# A helical minibinder against a MerR family regulator

A single phenylalanine is the only aromatic residue in this site on a MerR family transcriptional regulator from Bacillales. Aliphatic side chains keep it company, along with charged and polar ones, on a mostly helical surface. All structures and binding outcomes described here were computed, and none was measured.

Target sequence: MKRISQRRVSHLIESLRDKKVMMIGTVAEITGLSERQIRYYEQKQLIFPFRTATGNRKYSFSDIEKLIEIAEKVEEGVRTSEILEDLNRAERSSISNKELIQGQINSHFRQSGRK

Starting minibinder, 80 residues: MSEKEELKKIFEEALKEALPEEFKENEDLFSDIVKSFVERFGGAFVRIARYIKKKDPKARKEFLKFFKELIKEAAKKLAQ

Predicted complex (target, then binder):
């Protein structure tokens, strides 16, 4: 019988983390953000939902992690303009825009020095 | 129960339900898979689960149910 490999385990974890599976209504319930706010942050290229053939948006757990970071700032009373400025500053500090978006999420974990 | 323990339990249950024979025959492998998953995804899960619990405990139950089904679907592909 074929055994499950480390490569397959890594693929499973990546799939669960990055696969676009959640509808906007579920994302709004999880984050506490309105659907309008979520779409706005998509417009600002902070998250990258997948559009299904029927036009519905689907989000990953990576998208939700980012949205929760935003929601926590909103909860703390940070103004939307400041949130956008912080996110825009982070984008400008990167070598690559694609790597910037993913790298900023990952760099928060690395800066903590723990998982 | 802590959120990491909850994640571990949900992932184990999903694996047992999706791959019952493989789970039984390969307990050490599946233990390692669960450990790796918790190490790599656990921080994100804990943050999400704590946030939902604070905002809407009822939504937390639905999130966990949805998450378990996602794991089951992904786990079936491991055996293919």
């Amino acid at each position: 019988m074929k055994r499950i490999s480390q490569r397959r385990v890594s693929h499973l974890i990546e799939s669960l983390r990055d696969k676009k599976v959640m509808m906007i209504g579920t994302v709004a319930e999880i984050t506490g953000l309105s659907e309008r706010q979520i779409r706005y942050y998509e417009q600002k290229q902070l998250i990258f939902p997948f559009r299904t053939a029927t036009g519905n948006r689907k989000y990953s757990f990576s998208d939700i992690e980012k949205l929760i970071e935003i929601a926590e700032k909103v909860e703390e009373g940070v103004r939307t303009s400041e949130i956008l400025e912080d996110l825009n500053r982070a984008e400008r500090s990167s070598i690559s825009n694609k790597e910037l978006i993913q790298g900023q999420i990952n760099s928060h974990f690395r800066q903590s020095g723990r998982k | 129960m802590s959120e990491k323990e909850e994640l571990k339990k949900i992932f184990e249950e999903a694996l047992k339900e999706a791959l019952p024979e493989e789970f039984k025959e390969n307990e050490d492998l599946f233990s390692d898979i669960v450990k790796s998953f918790v190490e790599r995804f656990g921080g994100a899960f804990v943050r999400i689960a704590r946030y939902i619990k604070k905002k809407d405990p009822k939504a937390r139950k639905e999130f966990l149910k949805f998450f378990k089904e996602l794991i089951k679907e992904a786990a079936k592909k491991l055996a293919q």

The starting design faced the target mainly with its third and fourth helices. Each candidate was made from the best design so far, called the parent, and compared with it. Mutations always refer to the binder.

## 1. I33T and F37E

In binder helix 3, I33 rested on target V9, and F37 on target I13 and L16. Replacing both was predicted to be tolerated, with no clear gain, so the parent stayed. T33 touched target Q6 and V9, while E37 kept target I13 and hydrogen-bonded to target S10. The polar contact may have offset the lost hydrophobic surface.

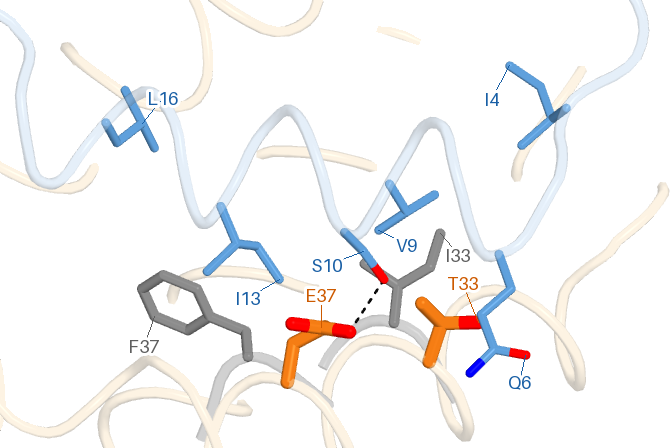
F37E and I33T near target Q6, V9, S10, I13 and L16, with old side chains in gray, new ones in orange and target residues in blue. Throughout, dashed lines are the polar contacts of just the one model drawn; the text goes by what most predictions agree on, which may be fewer bonds.

## 2. E25K, S36E, A44G and Y51R

Binder E25 had no lasting contact, S36 grazed target V9 and I13, and A44 grazed target E65. Y51, in helix 3, hydrogen-bonded to the backbone of target T31 and lay against target I68 and E72.

The modelled interaction got stronger, and this candidate became the parent. E36 hydrogen-bonded to target Q6 and S10. R51 retained the backbone bond and added a salt bridge to target E75, while K25 and G44 made little or no contact. The new polar links were a plausible cause, though no mutation was tested alone.

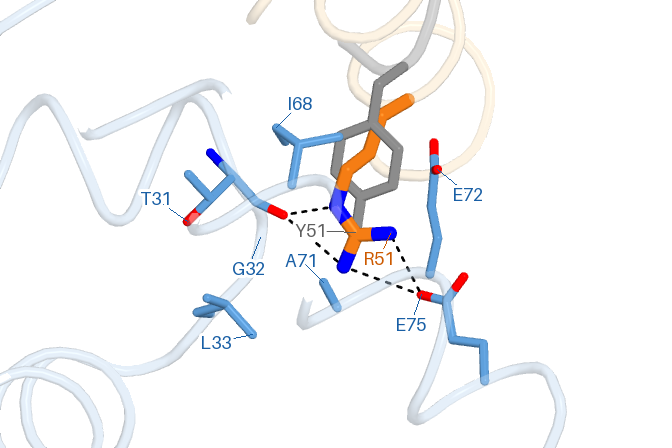
Y51R beside target T31, I68, E72 and E75.

## 3. F45V and R51N

F45, in binder helix 3, only brushed target F61, whereas R51 engaged target T31, I68 and E75. The candidate scored below the parent and was dropped. V45 skimmed target E65, and N51 kept only target I68. Short, neutral asparagine probably could not replace arginine's polar links, although the valine may also have cost something.

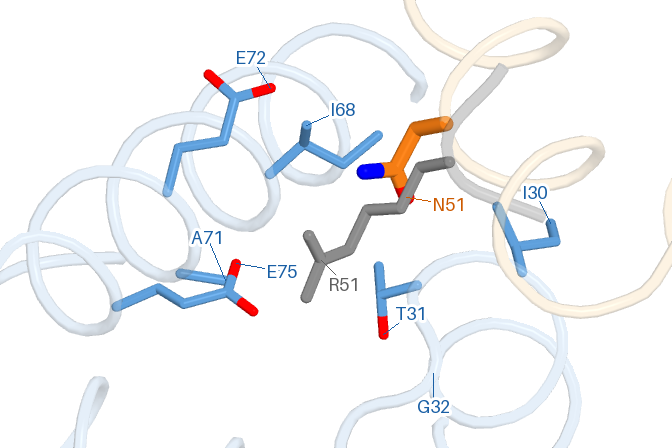
R51N near target T31, I68 and E75.

## 4. F45L

Here binder F45, with its slight touch on target F61, was changed alone. Predicted affinity was lower, and phenylalanine stayed. L45 actually packed more closely against target F61, so its contacts did not explain the loss. The ring may have helped to support the binder's own fold.

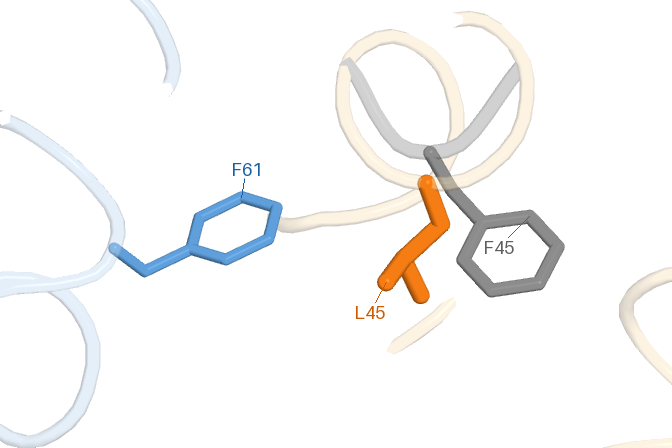
F45L next to target F61.

## 5. R40I

R40, in binder helix 3, lay across target I13 and R17 and hydrogen-bonded to the latter's backbone, bringing two positive charges together. Isoleucine was predicted to boost binding greatly and was carried forward. I40 fitted against target I13, E14 and R17. It likely relieved the repulsion while covering the nonpolar stems of the charged side chains, benefits that apparently outweighed the lost hydrogen bond.

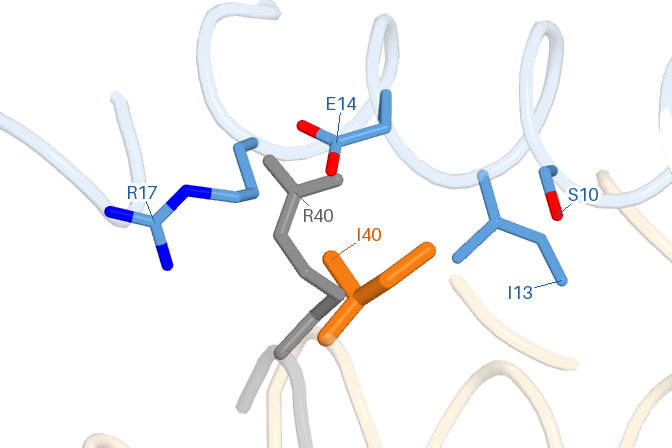
R40I among target S10, I13, E14 and R17.

## 6. I33L, F67I, E73I and L78K

Binder I33 now only skimmed target V9 and I13. In helix 4, F67 touched target F61, E73 formed a salt bridge with target K19, and L78 covered target V9 and L12.

The set was predicted to be very damaging and was discarded. L33 remained peripheral, I67 lost contact, I73 met target L16, K19 and V21, and K78 shifted to target I4. Losing an aromatic contact, a charge pair and a hydrophobic contact could each have contributed.

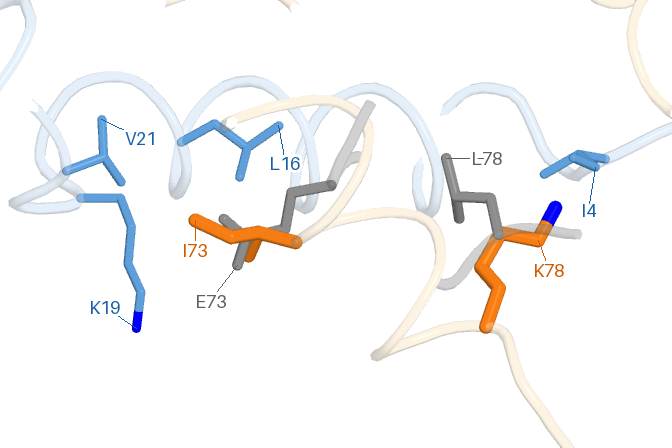
L78K and E73I near target I4, L16, K19 and V21, with the old binder laid onto the new pose.

## 7. E36D, R47W, R51K and L70Y

Binder E36 hydrogen-bonded to target Q6 and S10, and R51 to target T31. R47 had no persistent partner, and L70 just reached target L16. The candidate scored far below the parent, which was retained. It could not be placed reliably on the target, so no new contacts could be read. Shorter side chains at 36 and 51, or added bulk at 47 and 70, were possible causes.

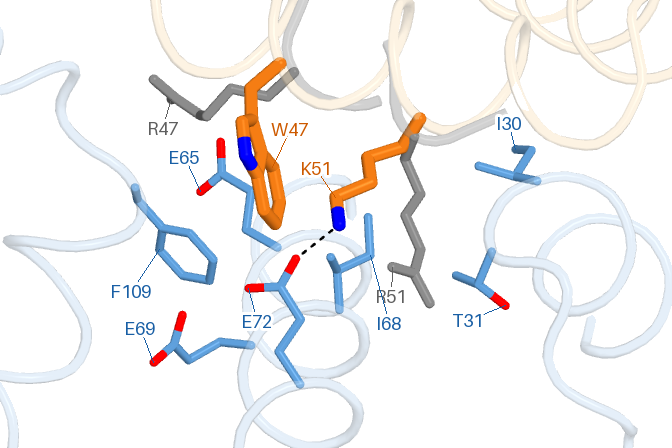
R51K and R47W with target T31, E65, I68, E69 and E72.

## 8. E36L and L70D

Binder E36 combined its hydrogen bonds with packing on target V9, S10 and I13, while L70 sat at the edge of target L16. The modelled interaction became much weaker, and neither mutation was kept. L36 touched target Q6 and V9 but could not hydrogen-bond through its side chain. D70 paired with target K19, yet that salt bridge evidently did not make up for the pair's costs.

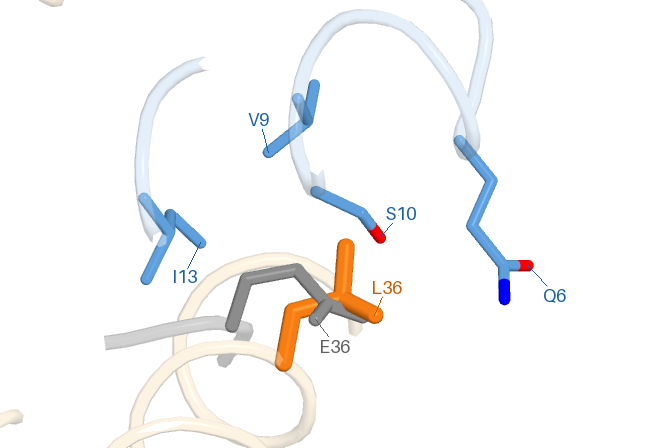
E36L beside target Q6, V9, S10 and I13.

## 9. E36V, R51H, I52M and L78W

Binder E36 and R51 made polar links at separate parts of the site. I52, in the loop after helix 3, touched target I30, and L78 touched target V9 and L12.

Predicted affinity was far lower, leaving the parent in place. V36 packed without hydrogen bonds, and H51 bonded to the backbone of target I30 and T31 but lacked the salt bridge. M52 kept target I30, and W78 met target L12 and I13. With much of the packing preserved, the missing polar links were plausible suspects.

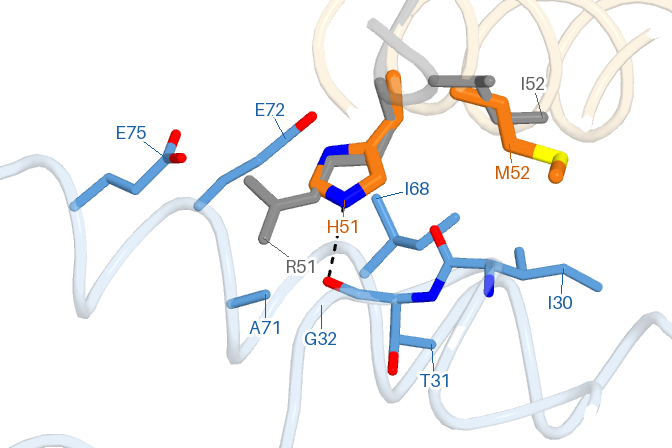
R51H and I52M near target I30, T31, I68 and E75.

## 10. R51L, L70F, E73D and K77N

Binder R51 and E73 formed salt bridges with target E75 and K19, respectively. L70 grazed target L16, and K77 lay on target L12, close to the like charge of target K19. Together the mutations were predicted to diminish binding sharply, and they were rejected. No dependable binding geometry emerged. Leucine could not supply arginine's polar links, but the loss could not be assigned to one position.

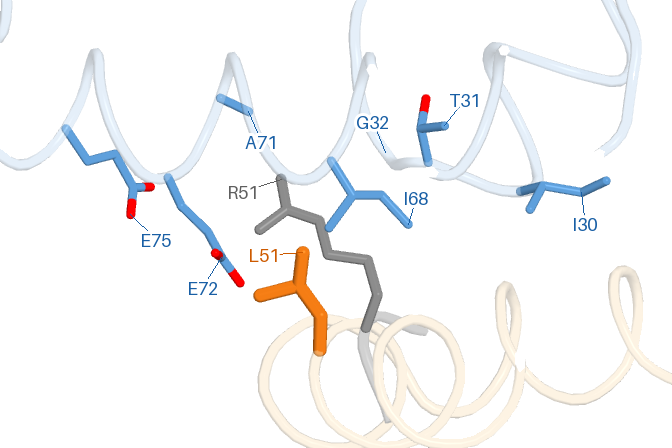
R51L with target T31, I68, E72 and E75.

## 11. F45Y and L78Y

Binder F45 made glancing contact with target F61, and L78, near the chain's end, sat on target V9 and L12. This candidate scored far below the parent and was set aside. Y45 stayed marginal, while Y78 moved to target I4 and R8, with a backbone hydrogen bond to the latter. Leaving the aliphatic patch may have been costly, as may the added hydroxyl at 45.

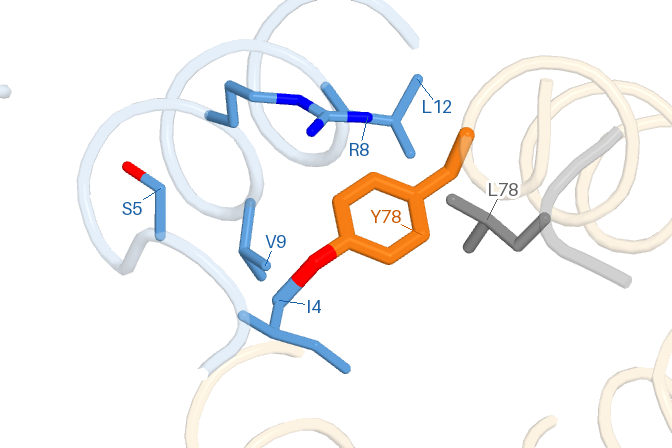
L78Y near target I4, R8, V9 and L12.

## 12. R51Q and F66K

Binder R51 spanned target T31, I68 and E75, and F66 in helix 4 nestled against target V21, M22 and F61. The pair was predicted to be severely damaging and went no further. Q51 merely brushed target I30, and K66 found no stable partner. A polar anchor and a hydrophobic one had both gone, which probably explained the size of the loss.

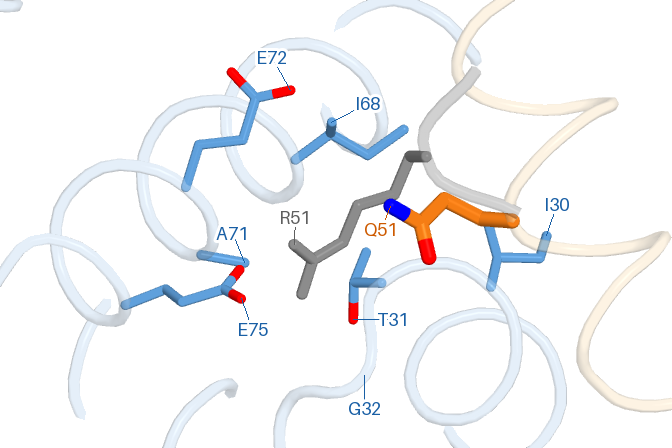
R51Q beside target I30, T31, I68 and E75.

## 13. F37W

Binder F37 leaned on target I13. With tryptophan the modelled interaction got weaker, so the parent was unchanged. W37 kept target I13 and added packing and a backbone hydrogen bond at target V9. However, binder E36 lost target I13 and binder I40 lost target R17. Since the smaller glutamate had been tolerated here alongside I33T, the larger ring may have crowded its neighbours.

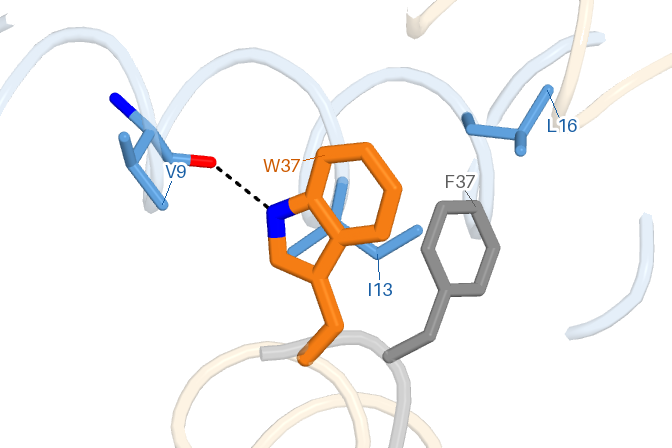
F37W against target V9, I13 and L16.

## 14. F66I and K77L

Binder F66 reached target V21, M22 and F61, while K77 touched target L12 near target K19. Predicted affinity fell steeply, and both mutations were abandoned. I66 held target V21 and M22 but no longer reached the phenylalanine. L77 kept target L12 and made a backbone hydrogen bond to target R8. As with lysine at 66, losing the ring was a likely contributor, though neither replacement was isolated.

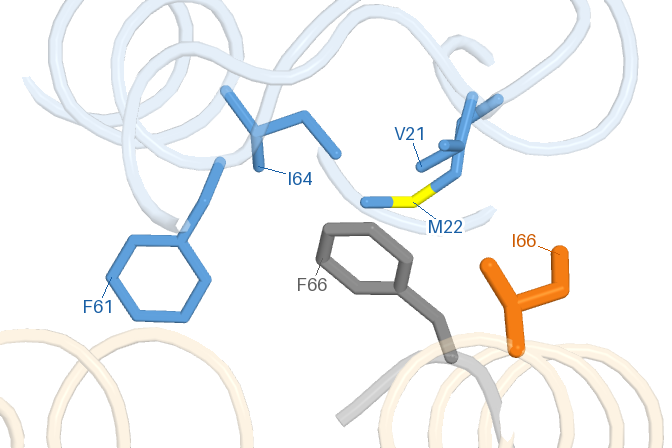
F66I near target V21, M22, F61 and I64.

## 15. K16G, K35D, F41A and K77R

Binder K16 and K35 had no regular target partners, and K77 touched target L12. F41, in helix 3, lay among target I13, L16, R17 and F61.

The combination was predicted to diminish binding heavily and was not adopted. A41 retained only target I13, probably leaving a hydrophobic gap. R77 lost target L12 but stayed near the positive charge of target K19. G16 and D35 remained out of contact, although glycine could have loosened helix 1.

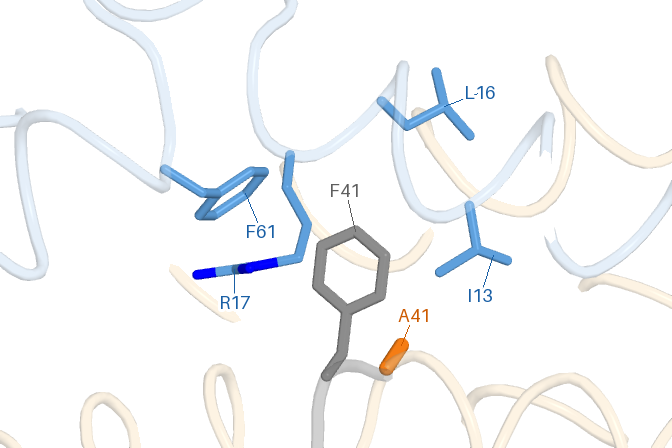
F41A among target I13, L16, R17 and F61.

## 16. I52A

The binder's loop residue I52 rested on target I30. Alanine scored below the parent, so isoleucine remained. A52 still touched target I30, but a methyl group presumably buried less of it. Binder F66 also lost contact with target F61.

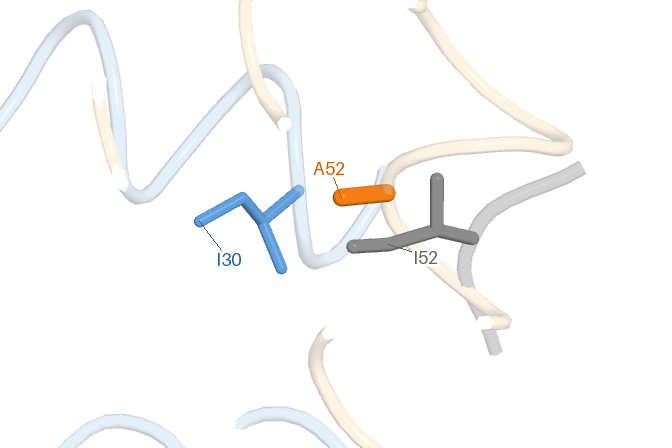
I52A next to target I30.

## 17. K55R and I71L

Neither binder K55, in the loop, nor I71, in helix 4, had a sustained target contact in the parent. The pair was predicted to be advantageous and was kept. R55 and L71 made no lasting contact either, although binder E73 gained packing against target L16. The contacts offered no clear explanation, and the effect may have been indirect.

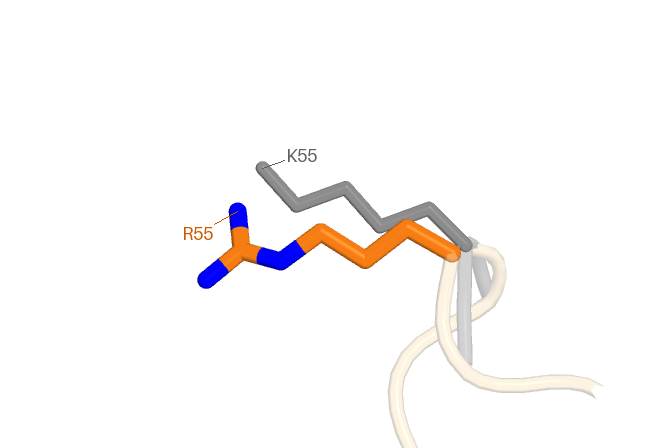
K55R, with the old binder laid onto the new pose and no target residue close enough to be drawn.

## What the predictions favor

Candidate 17 was the best design overall. It carried E25K, S36E, R40I, A44G, Y51R, K55R and I71L, had a confidently modelled interface, and scored far above the starting design.

Final sequence: MSEKEELKKIFEEALKEALPEEFKKNEDLFSDIVKEFVEIFGGGFVRIARRIKKRDPKARKEFLKFFKELLKEAAKKLAQ

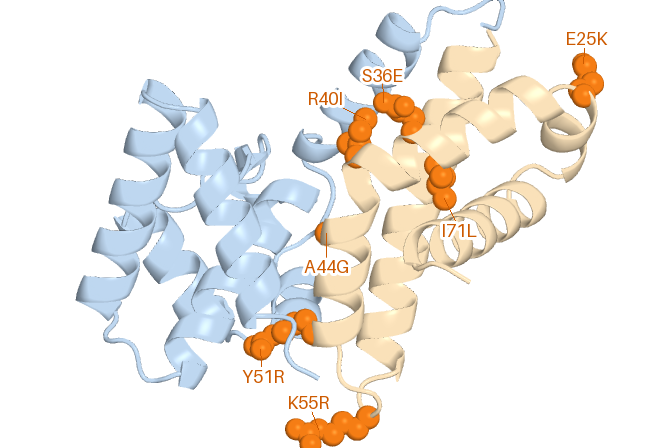
The final complex, with the target in pale blue, the binder in pale orange and side chains that differ from the start as orange spheres.

The predictions favored a hydrophobic centre around target F61, supplied by binder F41, I48, F63, F66 and F67. They also favored aliphatic side chains at binder 40, over target I13 and R17, at 52, on target I30, and at 78, on target V9 and L12. Around these, the favored polar residues were long: binder E36 for target Q6 and S10, R51 for target T31 and E75, and E73 for target K19.

Single mutations gave the firmest guidance, arguing against arginine at binder 40 beside target R17, tryptophan at 37, leucine at 45 and alanine at 52. Combined mutations suggested, less certainly, avoiding the loss of rings at binder 41, 66 and 67, shorter or nonpolar replacements at 36 and 51, and charged or aromatic residues at 78.